The target is a type II toxin-antitoxin system RelE/ParE family toxin from Gammaproteobacteria.

Target sequence: MRAYRLSPQAEQTLQDIIGWTIDHFGIDQAVKYKDQLIARLASLAAEEAPHGRPCNILLAGKRHGTDLEYYCEGRHYIIYSNSPDALLVLDFVHGSRDLETIIQDLSKSR

Starting nanobody, numbered sequentially along the chain: QVQLQESGGGLVQAGGSLRLSCAASGSNFSGAAMGWYRQAPGKQREFVAISFRGRGFYAGSVKGRFTISRDNAKNTVYLQMNSLEPEDTAVYYCNVHRDGRDYWGQGTQVTVSA

Structure prediction before any mutation:
């Protein structure tokens, strides 16, 4: 069974999401939203529909291709590398952020 | 290979106190959310308390009676339970959230007699 892992940055971002949600919506909502994100990670790692989308079209003309994919869950994009051995979560990006620029930066730091 | 070991459960009369401990091993948990859930017979597991980023958060039913604390050097979280009521009777499970995963202990029984 294929597993998922979080990069150090993704782990920090997930903790920040939990903290922000506690502050604005309370602990009960933070637990529910964390569970929602984690369930999506498990579904993506198991290759169950619905699937993520390739990031390549967001990088056209700027770098060589990438194996990164993204999936919008709730208020965040999940950015991950999808390999036969594992799904590596690179970061979570709030839907109000500039996804293209963030994906470019994540692709460079790989 | 994360392992959680609860202790401190037992039988106590209503109005009494117990202190639960949970030692975590197999990783560094200093940034992780650590806490407690409980499950009474025939009921779903419910949130009790969590320690996160130096703050404690509590279910409404235990606020003011229970206090969560942690010792990051020992990777241990504690739950001080005061003014116990029969409705607090349950198996108490230690929970750690790390790396996008929830880890659970085996549980420790708390029984509060009238």
């Amino acid at each position: 069974m294929r597993a998922y892992r979080l990069s150090p940055q993704a782990e920090q971002t997930l903790q920040d999401i939990i903290g922000w949600t506690i502050d604005h919506f309370g602990i009960d909502q933070a637990v529910k939203y964390k569970d929602q994100l984690i369930a999506r990670l498990a579904s993506l790692a198991a290759e169950e529909a619905p699937h993520g989308r390739p990031c390549n079209i967001l990088l056209a003309g700027k770098r060589h291709g990438t194996d990164l994919e993204y999936y919008c869950e709730g208020r965040h994009y999940i950015i991950y590398s999808n390999s036969p051995d594992a799904l590596l979560v690179l970061d979570f990006v709030h839907g109000s952020r500039d996804l293209e620029t963030i994906i470019q930066d994540l692709s460079k730091s790989r | 290979q994360v392992q959680l070991q609860e202790s401190g459960g037992g039988l106590v009369q209503a109005g009494g106190s117990l202190r639960l401990s949970c030692a975590a091993s197999g990783s560094n948990f200093s940034g992780a959310a650590m806490g407690w859930y409980r499950q009474a017979p025939g009921k779903q597991r419910e949130f009790v308390a969590i320690s996160f980023r130096g703050r404690g958060f509590y279910a409404g039913s235990v606020k003011g009676r229970f206090t969560i604390s942690r010792d990051n050097a020992k990777n241990t979280v504690y739950l001080q339970m005061n003014s116990l009521e029969p409705e607090d009777t349950a198996v108490y499970y230690c929970n750690v959230h790390r790396d996008g995963r929830d880890y659970w202990g085996q549980g420790t029984q708390v029984t509060v007699s009238a």

Every structure here is computed, and every effect on binding is a judgment drawn from a modelled interface rather than a measurement.

The first candidate carries A33P, in CDR1. Think of this swap as a predicted upgrade to binding. The alanine makes no consistent contact with the target, whereas the proline just reaches target I18. Meanwhile the backbone of binder G31 gives up its hydrogen bond to target Q15. That exchange hardly accounts for a gain, so I suspect the ring also helps by restricting the loop's conformation beside the target helix. A33P is kept, and this design becomes the reference, the best so far against which the next swap is judged.

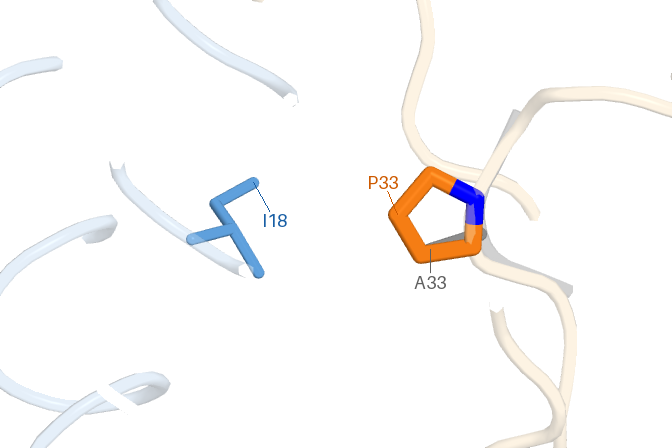
A33P beside target I18, with the old side chain in gray, the new one in orange and the target's residues in blue. Only one of the repeated predictions is pictured each time, with dashes for its possible hydrogen bonds; only those that persist from model to model count as bonds in the text.

If the binder takes on A32H, one position earlier in CDR1, its engagement with the target will likely be preserved. The alanine only grazes target Q15. The histidine hydrogen bonds to both E11 and Q15 on the target and rests against E11, but binder R98 loses its own packing against that glutamate. One residue seems to take over from another, and polar bonds gain little when they merely replace bonds to water. The reference keeps A32.

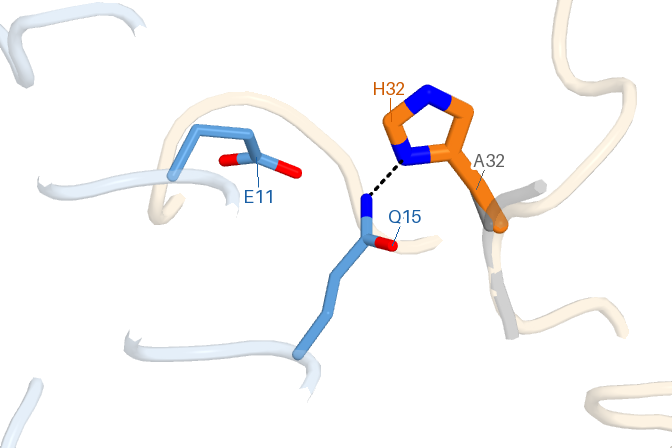
A32H with target E11 and Q15.

The complex formed with a binder bearing H97K, in CDR3, is likely far looser than with the reference. The histidine lies against target K34 and I38, and with lysine there is no longer a dependable binding pose. A plausible reading is that a full positive charge is unwelcome between another lysine and a hydrophobic side chain, where a largely neutral ring sits comfortably. H97 stays.

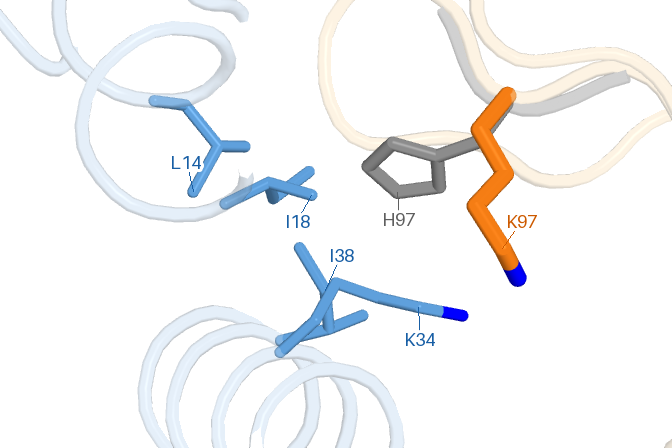
H97K laid onto the earlier design's pose, with target L14, I18, K34 and I38.

Now take I50W, in CDR2, and think of it as a large predicted upgrade to binding. The isoleucine contacts only target I27, while the tryptophan spreads across I27, V31 and K34. A broad indole suits such a surface, since it can cover aliphatic side chains and the hydrocarbon stem of a lysine together. The surroundings respond too: binder Y37, in the framework, gains a hydrogen bond to target K34, and the backbone of binder H97 gains one to target Q15. I read this as the larger ring filling space that was underused. I50W joins A33P in the reference.

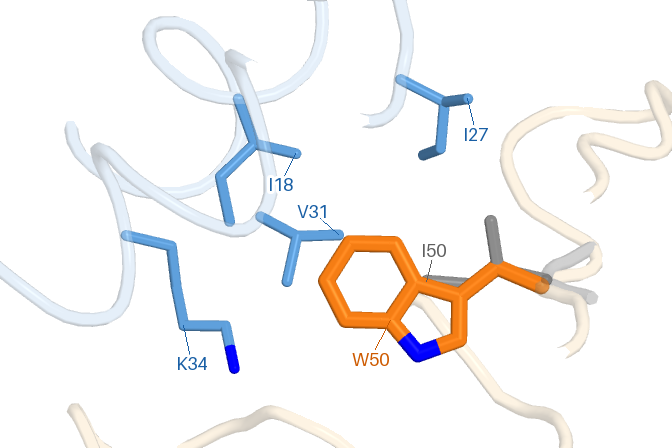
I50W with target I18, I27, V31 and K34.

With R98V in CDR3, the binder's engagement with the target will likely be about the same. In this reference the arginine only skims target E11 and Q15, and the valine keeps a faint contact with E11. Binder R101 picks up packing against target Y4, while the hydrogen bonds just gained by binder Y37 and H97 disappear. Apparently neither those bonds nor the arginine's charge is decisive, which points to the tryptophan's own packing as the main benefit of I50W. The reference is unchanged.

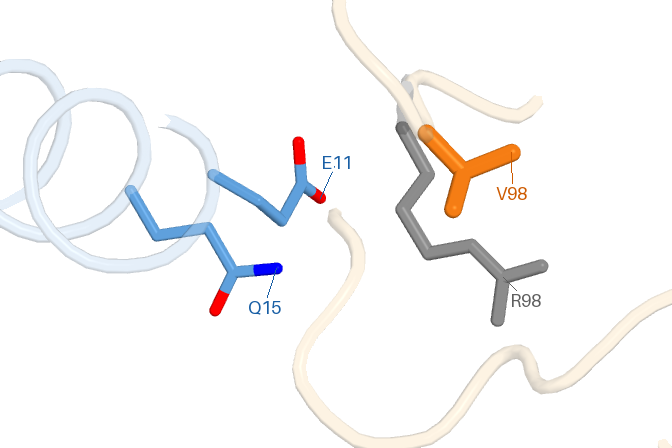
R98V with target E11 and Q15.

The complex with a binder bearing F52N, in CDR2, is likely much looser than with the reference. The phenylalanine lies along the target helix over Q15, I18 and I22, and the asparagine variant finds no convincing pose. Target G19 sits among those residues, and a glycine in a helix leaves a shallow hollow that a flat ring can cover. A small polar amide would probably leave that patch exposed. The swap is dropped.

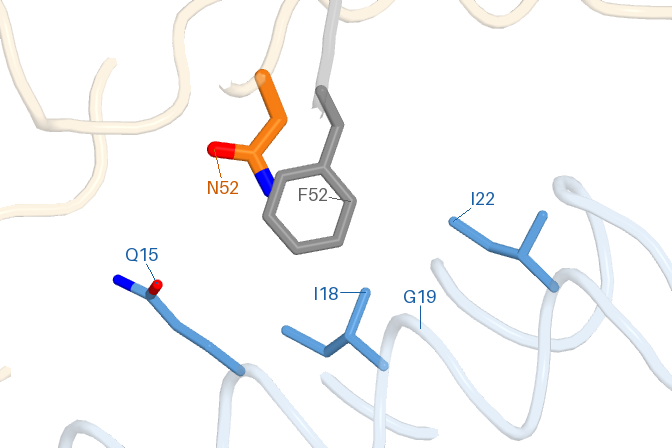
F52N with target Q15, I18, G19 and I22.

The next candidate puts F52I at the same site. Think of it as a severe downgrade to predicted binding. Once more the ring's contacts with target Q15, I18 and I22 give way to a complex that cannot be placed reliably. Isoleucine is thoroughly hydrophobic, so greasiness alone is evidently not enough. The site appears to need the reach and flat face of the ring, which a shorter, branched side chain cannot supply. F52 remains.

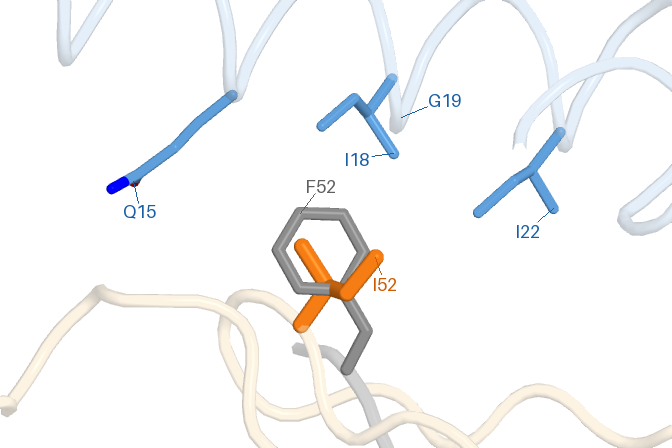
F52I with target Q15, I18, G19 and I22.

If the binder takes on G31A/P33G/G100M, its engagement will likely be badly impaired. In the reference, binder G31 and P33 in CDR1 brush target Q15, with P33 also reaching I18, and G100 in CDR3 makes a backbone hydrogen bond to target Y4. No trustworthy pose survives the combination. Glycine at 33 would undo any stiffening from the proline, and methionine at 100 adds bulk where the binder's backbone approaches a target strand. Either could matter, but the swaps cannot be separated here, and none is carried forward.

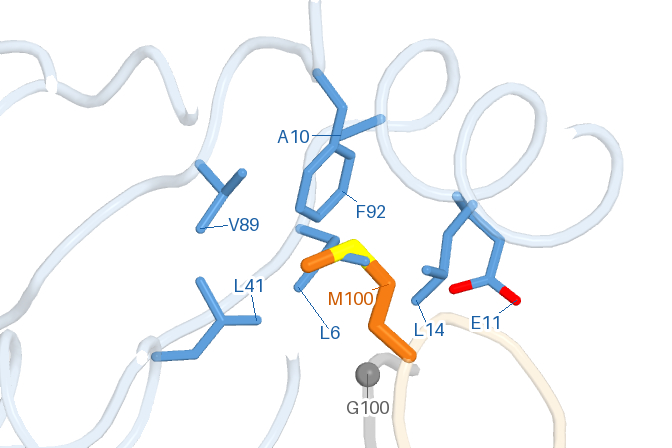
G100M laid onto the earlier design's pose, with target L6, A10, E11, L14, L41, V89 and F92.

The complex with a binder bearing G31N/F52I/R55N is likely far looser than with the reference. These swaps alter the light contact of binder G31 with target Q15, remove the F52 ring, and take away the charge that CDR2 residue R55 uses in a salt bridge to target D23. The resulting pose is too uncertain to interpret. Since F52I does this much damage by itself, we learn little about the two asparagines, except that they do not rescue it. The reference stands.

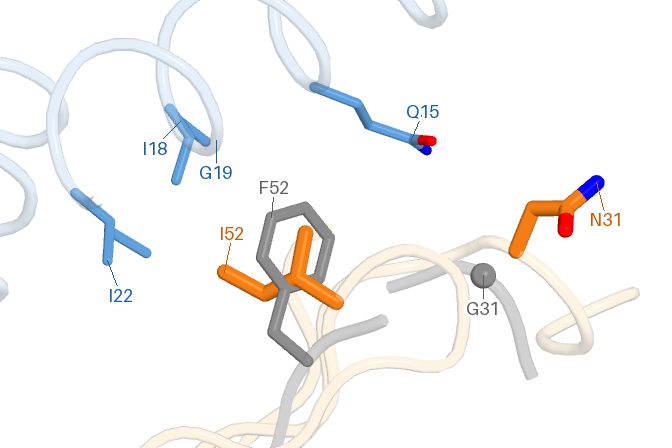
F52I and G31N with target Q15, I18, G19 and I22.

Think of F57W/D99I/G100F as a large predicted downgrade to binding. Binder F57, in CDR2, normally rests on target I22 and I27, while D99 and G100 use their backbones to hydrogen bond to target E11 and Y4, respectively. The variant has no well-defined pose. Replacing D99 does remove a negative charge from beside target E11, but any relief seems to be outweighed, perhaps by crowding from the bulkier side chains. No single swap can be blamed, and all are left behind.

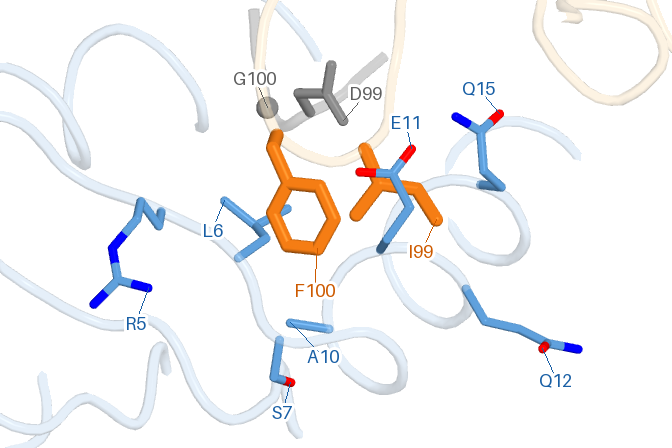
D99I and G100F laid onto the earlier design's pose, with target R5, L6, S7, A10, E11, Q12 and Q15.

If the binder takes on Y58F, in CDR2, its engagement will likely be preserved. Tyrosine and phenylalanine both make only glancing contact with target I27, so the hydroxyl appears to do little for the interface. The backbone hydrogen bond from binder H97 to target Q15 drops out, again without a noticeable cost. With nothing gained, the reference keeps Y58.

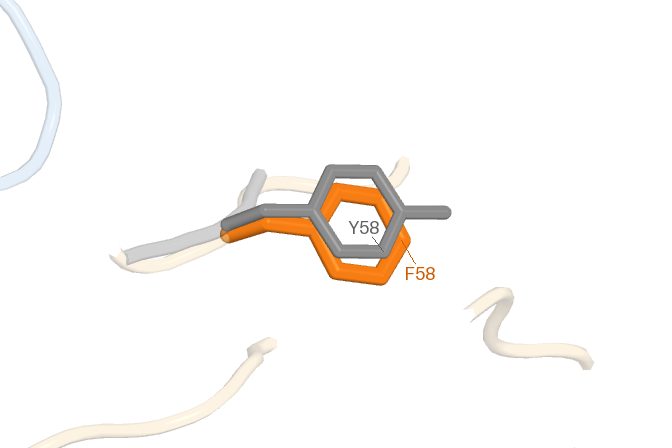
Y58F, with no target residue close enough to be drawn.

The complex with a binder bearing P33E is likely much looser than with the reference. The proline's light contacts with target Q15 and I18 are replaced by a carboxylate close to target E11. Binder W50, R53 and R101 gain packing against target I18, Q15 and Y4, respectively, but the hydrogen bonds from binder Y37 and H97 are lost. Repulsion between the glutamates, along with the loss of the proline's rigidity, probably outweighs the extra packing. P33 stays.

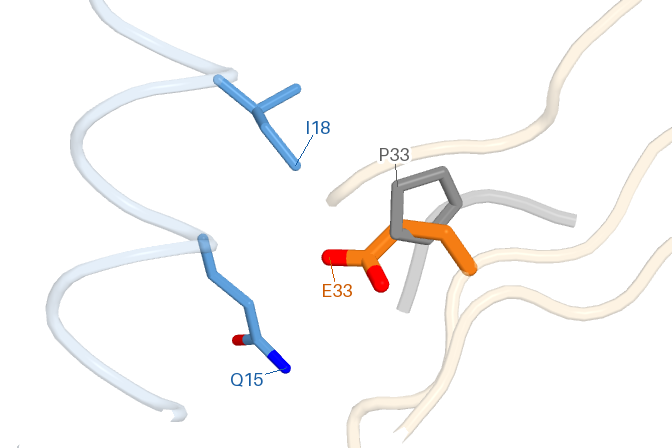
P33E with target Q15 and I18.

The next candidate combines A32H/H97L/R98S. Think of the set as a predicted upgrade to binding. Binder H32 packs against target E11, where the alanine only grazed Q15. L97 keeps the contact with target K34 but gives up the histidine's contact with I38 and its backbone bond to Q15, and S98 only skims target E11.

The striking change is at an unedited residue. Binder D99 now lies against target R5, forms a salt bridge with it and hydrogen bonds to the backbone of target L6. My inference is that the swaps let CDR3 settle more snugly along the target's N-terminal strand. A32H alone was neutral in an earlier background, as was a different replacement of R98, so the credit belongs to the combination. All three swaps enter the reference.

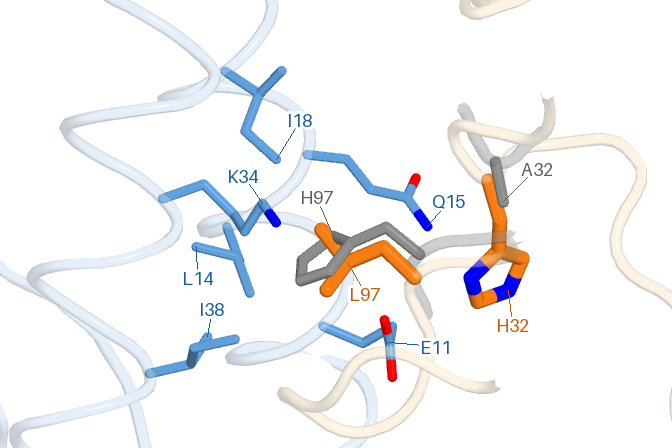
H97L and A32H with target E11, L14, Q15, I18, K34 and I38.

If this binder takes on G31D/L97Y/G100D, its engagement will likely be severely impaired. Binder D31 skims target Q15 much as the glycine does, and Y97 actually reaches more of the target than leucine, contacting L14 and I18 as well as K34. But D100 lacks the glycine's backbone hydrogen bond to target Y4 and only brushes Y4 and R5. Binder H32 also loses its packing against target E11, and D99 its packing against R5. CDR3 seems to be eased off the strand, whether by the tyrosine's bulk, the aspartate at 100 or both. The set is discarded.

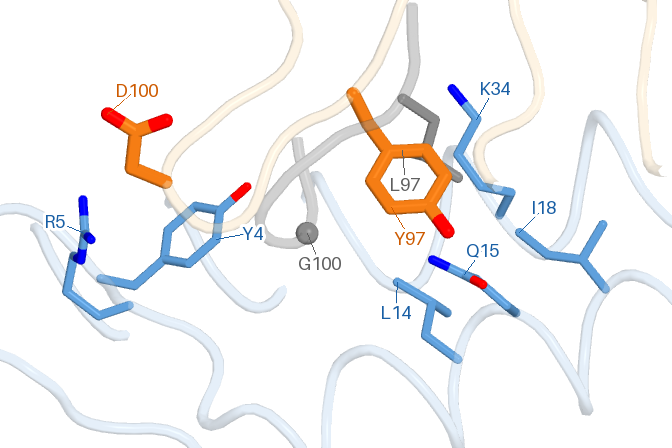
G100D and L97Y, with the old binder laid onto the new pose, beside target Y4, R5, L14, Q15, I18 and K34.

The complex with a binder bearing G31D alone is likely no different in strength from that with the reference. The glycine's faint contact with target Q15 becomes a backbone hydrogen bond, which does not involve the new carboxylate. Position 31 thus seems to tolerate a charge without profiting from it, and suspicion for the previous result shifts toward L97Y and G100D. The reference keeps G31.

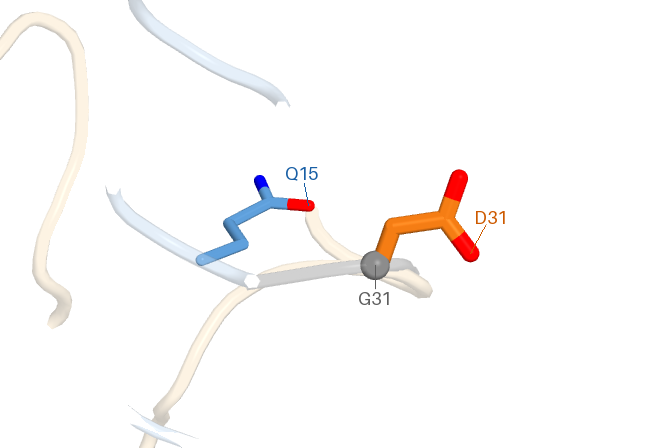
G31D with target Q15.

Think of F52Y as a predicted downgrade to binding, though a milder one than asparagine or isoleucine at this site. In the current reference the phenylalanine covers target Q15 and I18. The tyrosine stays on Q15 and hydrogen bonds to its backbone, and binder H32 gains a hydrogen bond to Q15 too, but the packing against I18 is lost. Accommodating the hydroxyl probably draws the ring off the hydrophobic patch, and the polar bonds do not repay that. F52 is retained.

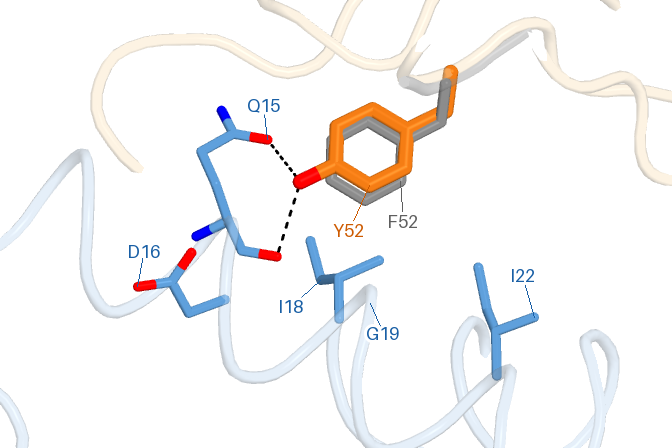
F52Y with target Q15, D16, I18, G19 and I22.

If the binder takes on R53K, in CDR2, its engagement will likely be preserved. Arginine and lysine each form a salt bridge with target D16, which suggests that a positive charge on a long side chain serves here, whichever group carries it. The reference keeps R53.

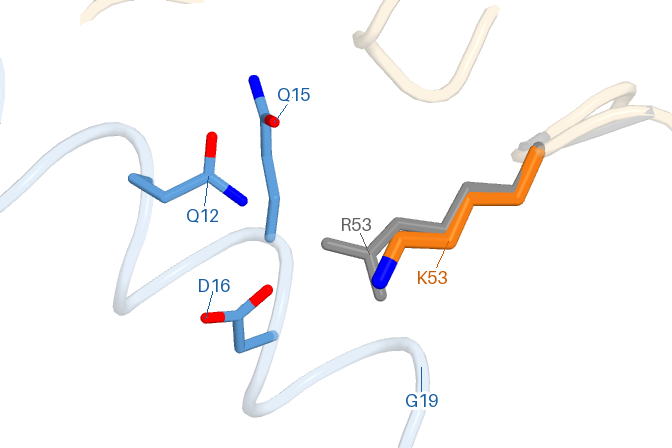
R53K with target Q12, Q15, D16 and G19.

The best design overall therefore carries A32H/A33P/I50W/H97L/R98S. It is predicted to bind far better than the starting nanobody, and its interface is modelled with confidence.

Final sequence: QVQLQESGGGLVQAGGSLRLSCAASGSNFSGHPMGWYRQAPGKQREFVAWSFRGRGFYAGSVKGRFTISRDNAKNTVYLQMNSLEPEDTAVYYCNVLSDGRDYWGQGTQVTVSA

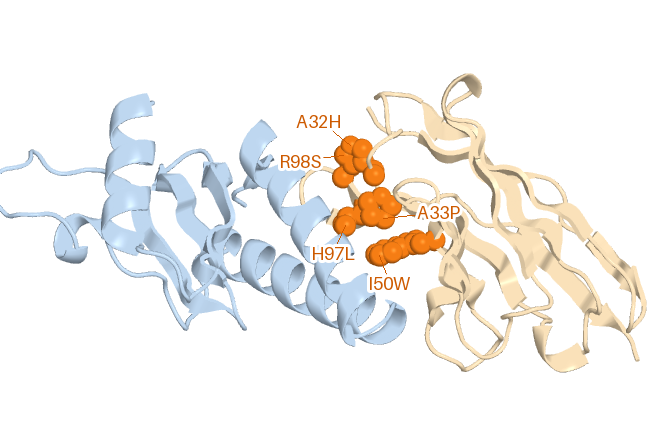
The whole final complex, with the target in pale blue, the binder in pale orange and the side chains that differ from the start as orange spheres.

What the predictions favor against this target is, above all, aromatic cover for its helical hydrophobic surface. Binder W50 spans target I27, V31 and K34, flanked by F47 on I27 and V31 and by F57 on I22 and I27. Position 52 wants phenylalanine over target Q15 and I18, and does worse with a small polar, a branched or even a hydroxylated side chain. Proline is preferred at 33, and an uncharged residue of moderate size, such as leucine or histidine, suits 97 beside target K34.

Around that core, the modelled interface pairs opposite charges: binder R53 (or lysine) with target D16, R55 with D23, D99 with R5, and D102 with K34. Binder Y37 also hydrogen bonds to target K34, H32 rests against target E11, and G100 and R101 hold CDR3 against target Y4. Glycine is the prudent choice at 100, since every candidate that replaces it fares much worse, although always alongside other swaps. Binder positions 31, 58 and 98 accept some change. The predictions argue against an acid at 33 near target E11, a lysine at 97 near target K34, and trading hydrophobic packing for extra hydrogen bonds.